# Designing a helical minibinder for ribosomal protein uL10

The site on bacterial large ribosomal subunit protein uL10 poses a problem of mixed chemistry. Its largely helical surface is rich in leucine and valine, with lysine, arginine and glutamate scattered among them. A binder has to cover the greasy side chains while leaving the charged ones a partner or access to water.

Target sequence: MLTRERKEEQAQELRQTLEGISTLFILENRGLTVNAVNQLRSRIREIDARYKVYKNSVVRRAVEGTPLEGLSEHLLGPNAFAFTYGDGVALAKVLRDFTKENPVLTFKQAYLEGQILGSEQAVQVAELPTREELLTKLAYLLQSPMRRLVVALNGPIQQLASALSQVAEKKES

Starting binder, 63 residues in two helices joined by a loop: DKKFMRKMKKFARRQVKLDEKAEEYFKNPSLLTYFLLWIAANKTEKAEKELKEVMKELIKKHQ

Folding the sequences together gives this model.
Amino acid sequence: MLTRERKEEQAQELRQTLEGISTLFILENRGLTVNAVNQLRSRIREIDARYKVYKNSVVRRAVEGTPLEGLSEHLLGPNAFAFTYGDGVALAKVLRDFTKENPVLTFKQAYLEGQILGSEQAVQVAELPTREELLTKLAYLLQSPMRRLVVALNGPIQQLASALSQVAEKKES
Amino acid sequence: DKKFMRKMKKFARRQVKLDEKAEEYFKNPSLLTYFLLWIAANKTEKAEKELKEVMKELIKKHQ
Repeated sequence: MLTRERKEEQAQELRQTLEGISTLFILENRGLTVNAVNQLRSRIREIDARYKVYKNSVVRRAVEGTPLEGLSEHLLGPNAFAFTYGDGVALAKVLRDFTKENPVLTFKQAYLEGQILGSEQAVQVAELPTREELLTKLAYLLQSPMRRLVVALNGPIQQLASALSQVAEKKES
Repeated sequence: DKKFMRKMKKFARRQVKLDEKAEEYFKNPSLLTYFLLWIAANKTEKAEKELKEVMKELIKKHQ
């Protein structure tokens, strides 16, 4: 009775928290020391983000019937939530740096602007390149010689296929 | 031959997705649109490399 009512209260708090966030990471803690957790909380507080631990049953109740319902499918073991209503890039950077320093803390999921990301994508978000690196790669791909070559090669192959079809038609006639 | 056409079509589709994600990012810069653009760029780059490998194989067949 008491435990059920407390879980429902925590689920309601979590549901309200999730309505306003821009960025959420779900992390798995497999052995952070108290000192390490305190360091993480301090660094997260510096960027106006929050770090909280929720029980799996509370999370399941909070996300039931919402777009976040997919989070409940992979809830195994303890879950830690790092989230912000503001600067998601700053949060991702703090978590990337901290998880590199403390490999017992790993990414499990991420939630970005209504979209749920799995563990591989969450790691990729935490390891995003600098803007200069991304823009350099984008510029290369948009101006790629291979892009231009594919267009040029596609025409001759289609002409060859057409010629072979004409040969087959003449044999039949 | 069929392998070349599959890789070429895959690369073309990845280019369309890249263009879409770039437009989304520059119109509405955010962590999500930045991430999706990065993913699209990586997938396009991979498709390009795969197409290059098939093209090398075709060149060897015609030597």

All structures and binding outcomes here come from computed models, and none is measured. Each variant is built on the template, meaning the best design so far, and compared with it. Replacements are always in the binder, and every residue numbered above 63 belongs to the target.

## 1. D19E/M55Y

Binder D19, in helix 1, forms a salt bridge with target R147. M55, in helix 2, lies against target M146 and L149. The pair is predicted to leave affinity about as it is, so the template stays.

E19 keeps the bridge, while Y55 retains M146 and loses L149. Preserving the charge and some nonpolar contact probably explains the tolerance.

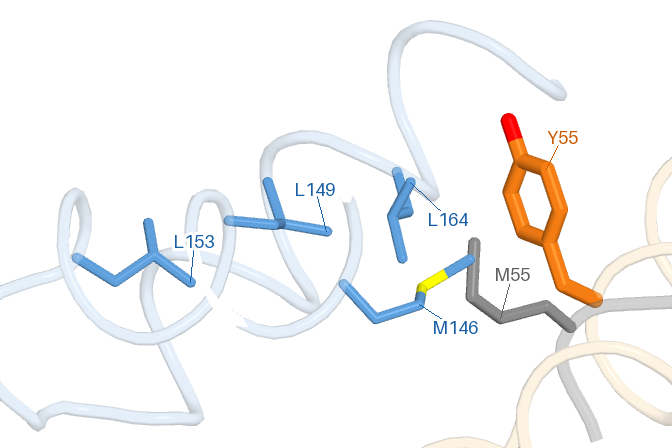
M55Y near target M146, L149 and L153, with the old side chain gray, the new one orange and target residues blue. Here and below, any dashes link polar atoms that lie close in one sampled model; the text goes by what most predictions agree on, which may be fewer bonds.

## 2. F35L/E48G

In helix 2, F35 covers target L117, Q121, Q124, V125 and L128, and E48 hydrogen-bonds to S144 while touching M146. The modeled complex suggests that binding hardly changes, and neither replacement is kept.

L35 still reaches Q124, V125 and L128, whereas G48 has no lasting contact. Neither the aromatic ring nor the bond to S144 appears essential.

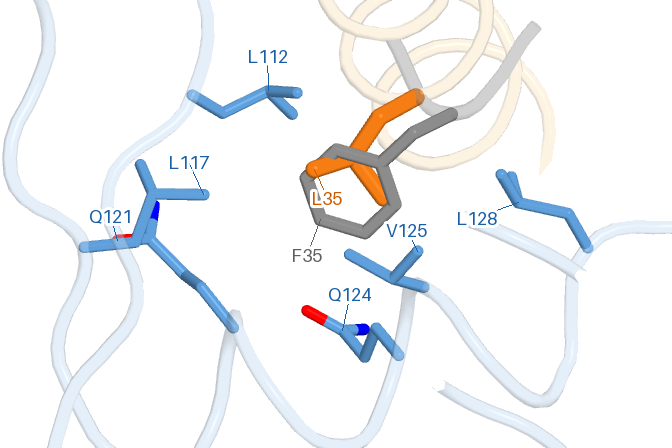
F35L among target L117, Q121, Q124, V125 and L128.

## 3. S30Y/F35V

Loop residue S30 hydrogen-bonds to target E113, and F35 spans the patch around V125 and L128. The predicted effect is to weaken binding greatly, and the variant is dropped.

The model cannot place this binder reliably, so there are no new contacts to interpret. Tyrosine may crowd the loop, or short, branched valine may suit the helix poorly, but the two possibilities cannot be separated.

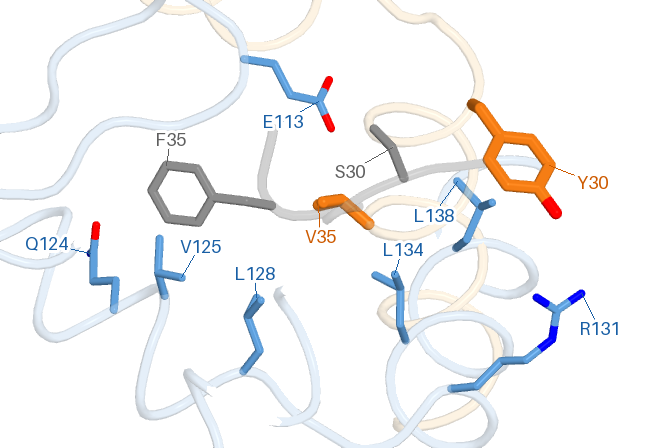
S30Y/F35V laid onto the template's pose, near target E113, Q124, V125 and L128.

## 4. L18V/W38Y

L18, in helix 1, touches target L138 and L141. W38, in helix 2, rests on L128, P129, L134 and K137. In the model, this pair likely leaves complex formation unaffected, and the template stands.

V18 only grazes L138. Y38 gives up K137, keeps the other partners and hydrogen-bonds to the backbone of E127. That bond may offset the lost packing, or both changes may simply be mild.

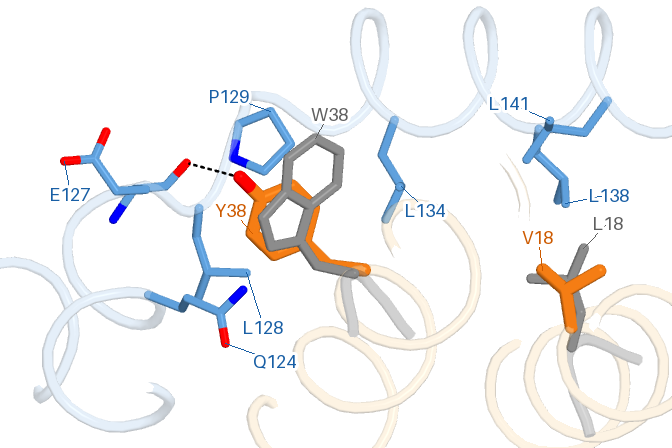
L18V/W38Y with target E127, L128, P129, L134, L138 and L141.

## 5. T44F/E48I

T44, in helix 2, touches target L141, and E48, a turn along, meets S144 and M146. The prediction for this pair is weaker affinity, so it is set aside.

F44 reaches L141 and R147, while I48 merely brushes L141 and S144. Binder L18, A22 and F26 each lose a target leucine, and new contacts appear near the binder's N-terminus. The added bulk may shift how helix 1 sits.

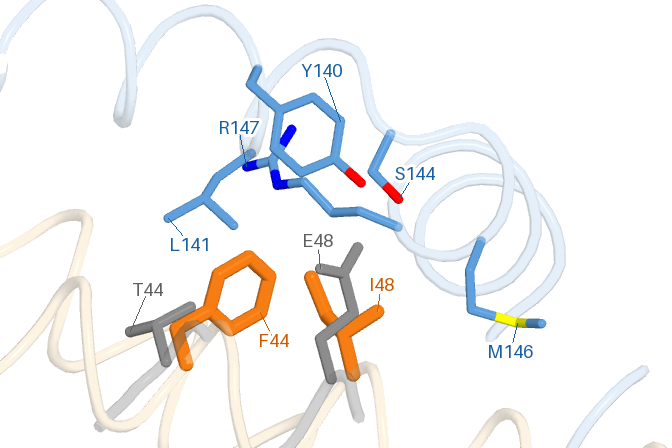
T44F/E48I beside target L141, S144, M146 and R147.

## 6. D19F/F26Y

Both positions are in helix 1, where D19 pairs with target R147 and F26 lies against L135 and L138. The modeled complex suggests essentially unchanged binding, and the template is retained.

F19 trades the salt bridge for contact with L142. Y26 has no consistent partner, and binder A22 loses L138. The new nonpolar contact may compensate, but the bridge evidently is not indispensable.

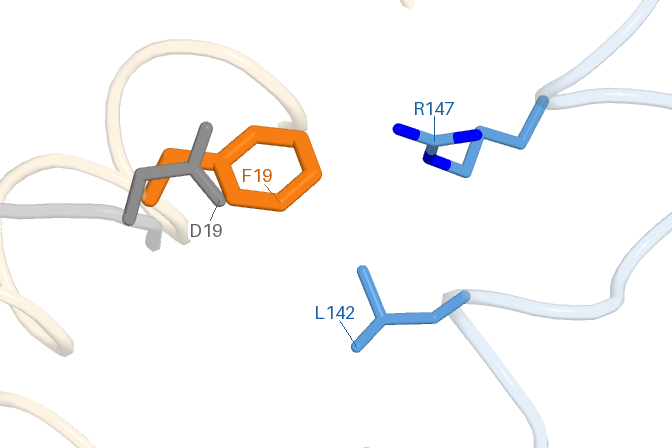
D19F next to target L142 and R147.

## 7. L37Y/E45Q

In helix 2, L37 sits against target L134 and L138, and E45 forms a salt bridge with K137. What these replacements do to modeled binding is weaken it, and they are discarded.

Y37 touches the same leucines, but binder A22 and F26 lose their hold on the target. Q45 keeps a hydrogen bond to K137 without the opposing charge. Crowding by the ring, loss of the charge pair, or both could be responsible.

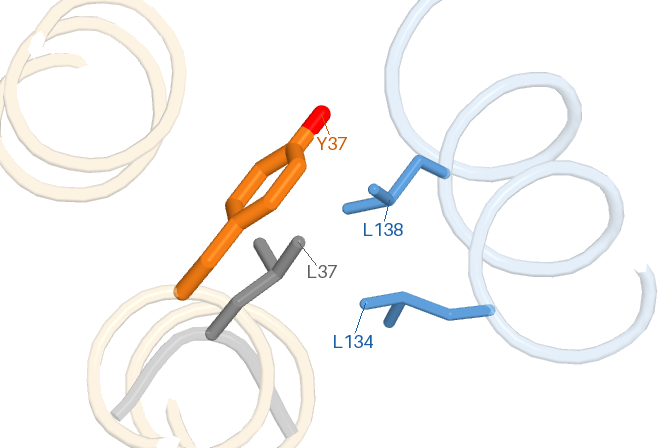
L37Y against target L134 and L138.

## 8. F4L/F35K

F4, early in helix 1, only skims target L153, while F35 covers the patch from L117 to L128. Complex formation is predicted to be largely unaffected, so the template is unchanged.

L4 makes no steady contact, and K35 touches only L128. Lysine can lay its hydrocarbon stem on a leucine and leave its charge in water, which may explain why so different a residue is tolerated.

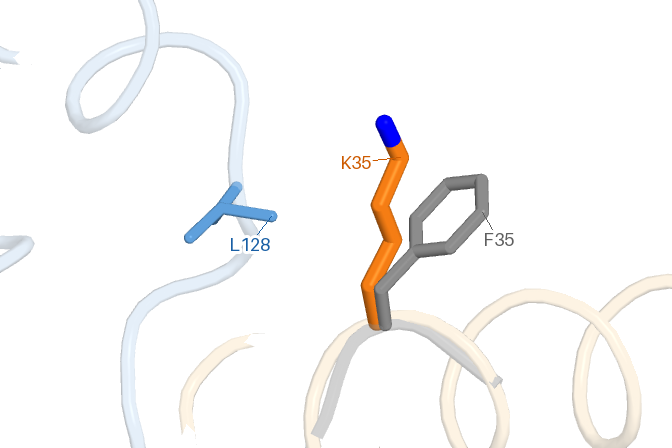
F35K near target L128, with the old binder laid onto the new pose.

## 9. F11Y/W38N

F11, in helix 1, nestles against target M146, R147 and V150. W38 contacts L128, P129, L134 and K137. This pair improves predicted affinity, and the variant becomes the template.

Y11 keeps its neighbors and adds a hydrogen bond to the backbone of R147. The smaller N38 retains all its partners except K137. Binder Q15 also bonds to the backbone of L141, and L18 reaches L142. A ring that both packs and hydrogen-bonds is a plausible source of the gain, though N38 may contribute too.

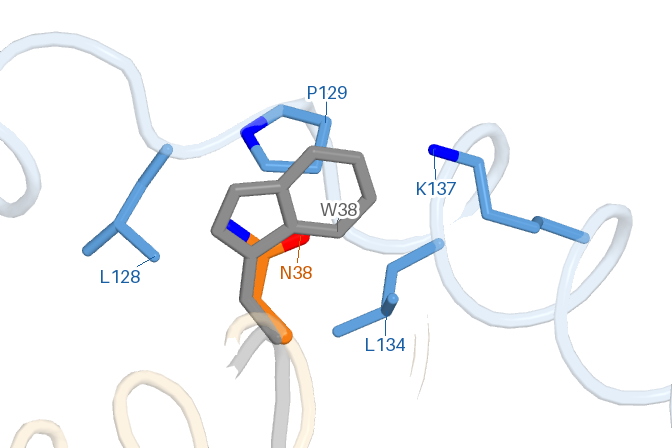
W38N with target L128, P129, L134 and K137.

## 10. Y34M/F35L

Y34, in helix 2, touches target L128, R131 and L134 and hydrogen-bonds to the backbone from P129 to R131. F35 still covers its patch around V125. The modeled complex suggests tighter binding, and both replacements are carried forward.

M34 lies along T130, R131 and L134 without those hydrogen bonds, and L35 meets Q124, V125 and L128. The contacts alone do not explain the gain, though slimmer side chains may seat the helix more comfortably. F35L brings no net gain in variant 2, so its partner or the surrounding sequence may matter.

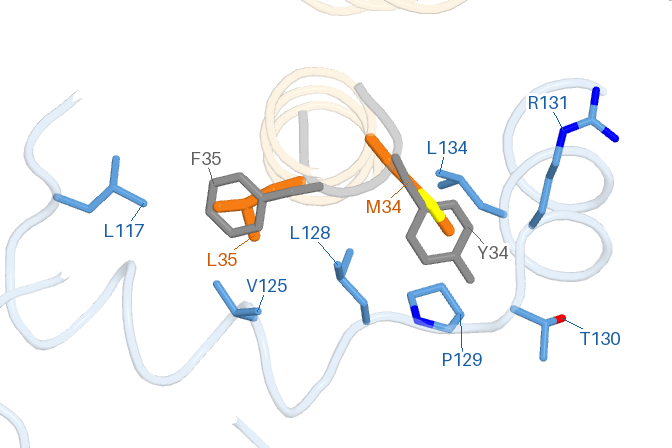
Y34M/F35L against target V125, L128, T130, R131 and L134.

## 11. Y11E/A41W

Y11 packs among target M146, R147 and V150 and bonds to the R147 backbone. A41, in helix 2, lightly contacts L134, K137 and L141. The expected effect is to weaken binding sharply, and the template stays.

E11 retains only V150. W41 presses against K137, L138 and L141 and bonds to the K137 backbone. Binder N38 gains a hydrogen bond to K137, but N42 and E45 lose their links to it. Either a charge on a nonpolar patch or a large ring in a tight space could account for the loss.

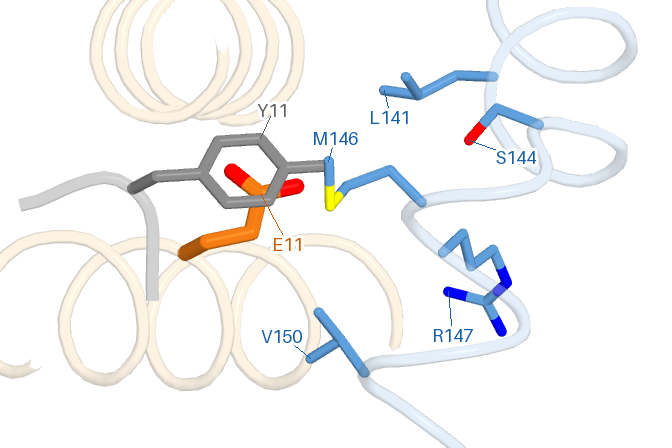
Y11E near target M146, R147 and V150.

## 12. Q15L/D19E

Q15, in helix 1, hydrogen-bonds to target R147 and the backbone of L141, and D19 bridges to R147. Predicted affinity remains about the same, and the pair is not adopted.

L15 touches R147 without hydrogen bonding, and E19 preserves the bridge. The glutamine's bonds seem to add little that nonpolar contact cannot replace.

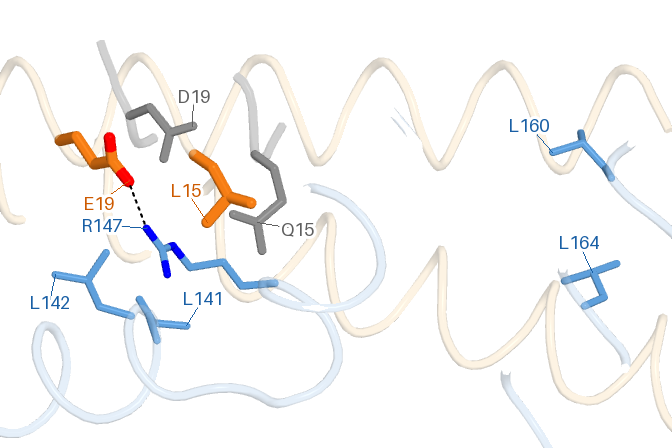
Q15L/D19E beside target L141, L142 and R147.

## 13. L32Y/E48Y

L32, early in helix 2, fits against target L112, E113 and Q115, and its backbone bonds to E113. E48 meets S144 and M146. The modeled complex suggests looser binding, so the template is kept.

Y32 holds the backbone bond and Q115 but exchanges L112 for L117. Y48 keeps only M146. Since glycine is tolerated at 48, poor accommodation of either ring is a likelier cause than the lost S144 bond alone.

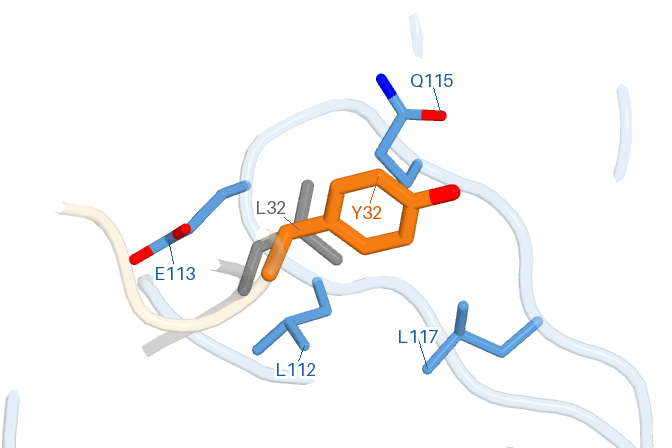
L32Y with target L112, E113, Q115 and L117.

## 14. L31S/L36H

L31, at the start of helix 2, touches target G88, V89 and L112, and its backbone bonds to E113. L36 has no regular target partner. The predicted effect is to strengthen binding, and this variant becomes the template.

S31 keeps only the backbone bond, H36 glances off Q115, and binder M8 gains L153. These contacts offer no clear explanation. Serine may relieve crowding at the helix start, or histidine may suit an exposed position better than leucine.

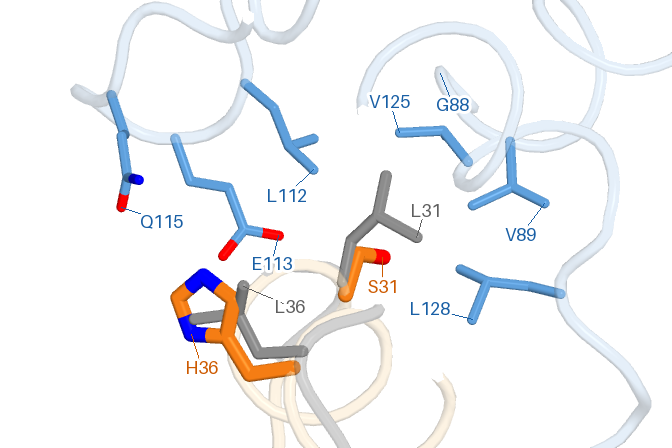
L31S/L36H near target G88, V89, L112, E113 and Q115.

## 15. F26K/E48K

F26 covers target L135 and L138, and E48 contacts S144 and M146. In the model, this pair likely disfavors complex formation, and it is not kept.

K26 finds no stable partner, while K48 hydrogen-bonds to Y140 and S144. Variant 6 loses the F26 contacts with no net cost, so charge may matter more here: both lysines add positive charge near a surface bearing R131, K137 and R147.

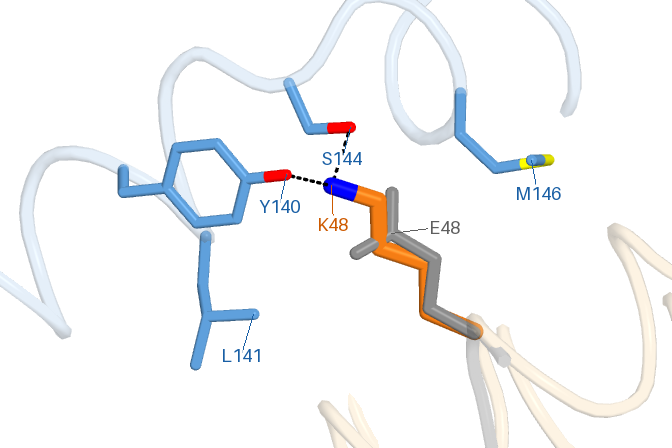
E48K beside target Y140, S144 and M146.

## 16. L32I/H36K

L32 rests against target L112, E113 and Q115, and H36 just reaches Q115. This pair is predicted to weaken affinity, leaving the template in place.

Both new residues keep the same partners, and binder S31 even gains contacts with L112 and E113, so the contacts do not account for the decline. Isoleucine's branching near the backbone or lysine's charge may be unfavorable.

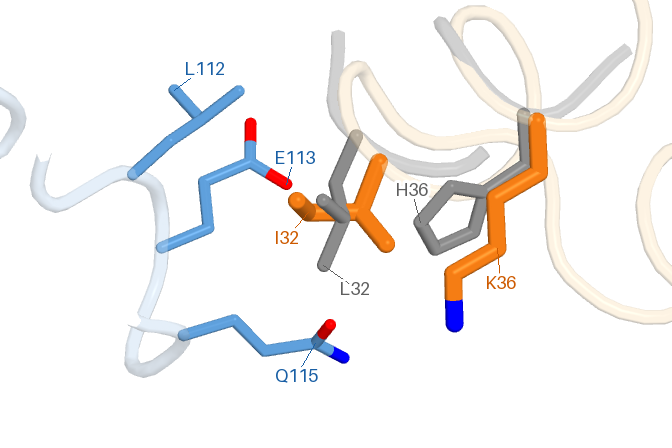
L32I/H36K with target L112, E113 and Q115.

## The final design and what uL10 wants

The best design is variant 14, which carries F11Y/L31S/Y34M/F35L/L36H/W38N. It has a confidently modeled interface and is predicted to bind far better than the starting binder.

Final sequence: DKKFMRKMKKYARRQVKLDEKAEEYFKNPSSLTMLHLNIAANKTEKAEKELKEVMKELIKKHQ

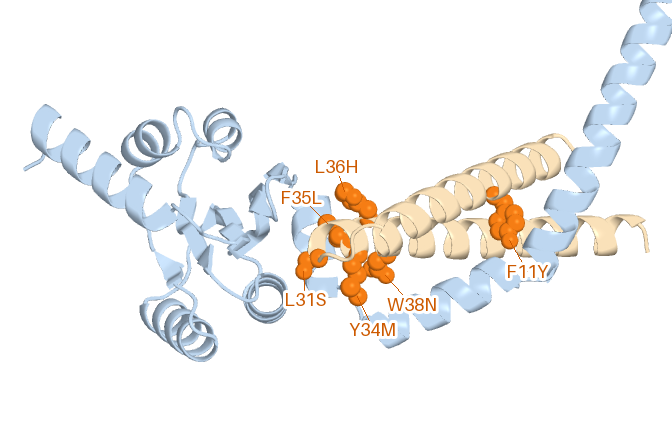
The whole final complex, with the target pale blue, the binder pale orange and side chains that differ from the start as orange spheres.

Because replacements come in pairs, preferences at single positions remain inferences. The predictions favor an aromatic residue at binder position 11, particularly tyrosine, against target M146, R147 and V150. They favor moderate nonpolar side chains at 34, 35 and 37 over target V125, L128, L134 and L138, with the smaller asparagine at 38. Binder L18, A22 and F26 cover more of the target's leucine-rich stretch.

Near target E113, the favored arrangement is serine at binder 30 and 31, leucine at 32 and histidine at 36. Around target K137 it is a small residue at 41, with N42 and E45 as polar partners. Positions 15, 19 and 55 appear more forgiving.

The predictions argue against adding bulk at 30, 32, 37, 41, 44 or 48, placing an acid at 11, or introducing lysine at 26, 36 or 48. Valine at 35 and isoleucine at 32 are also suspect. Overall, they favor side chains that fit this surface over those that simply touch more of it.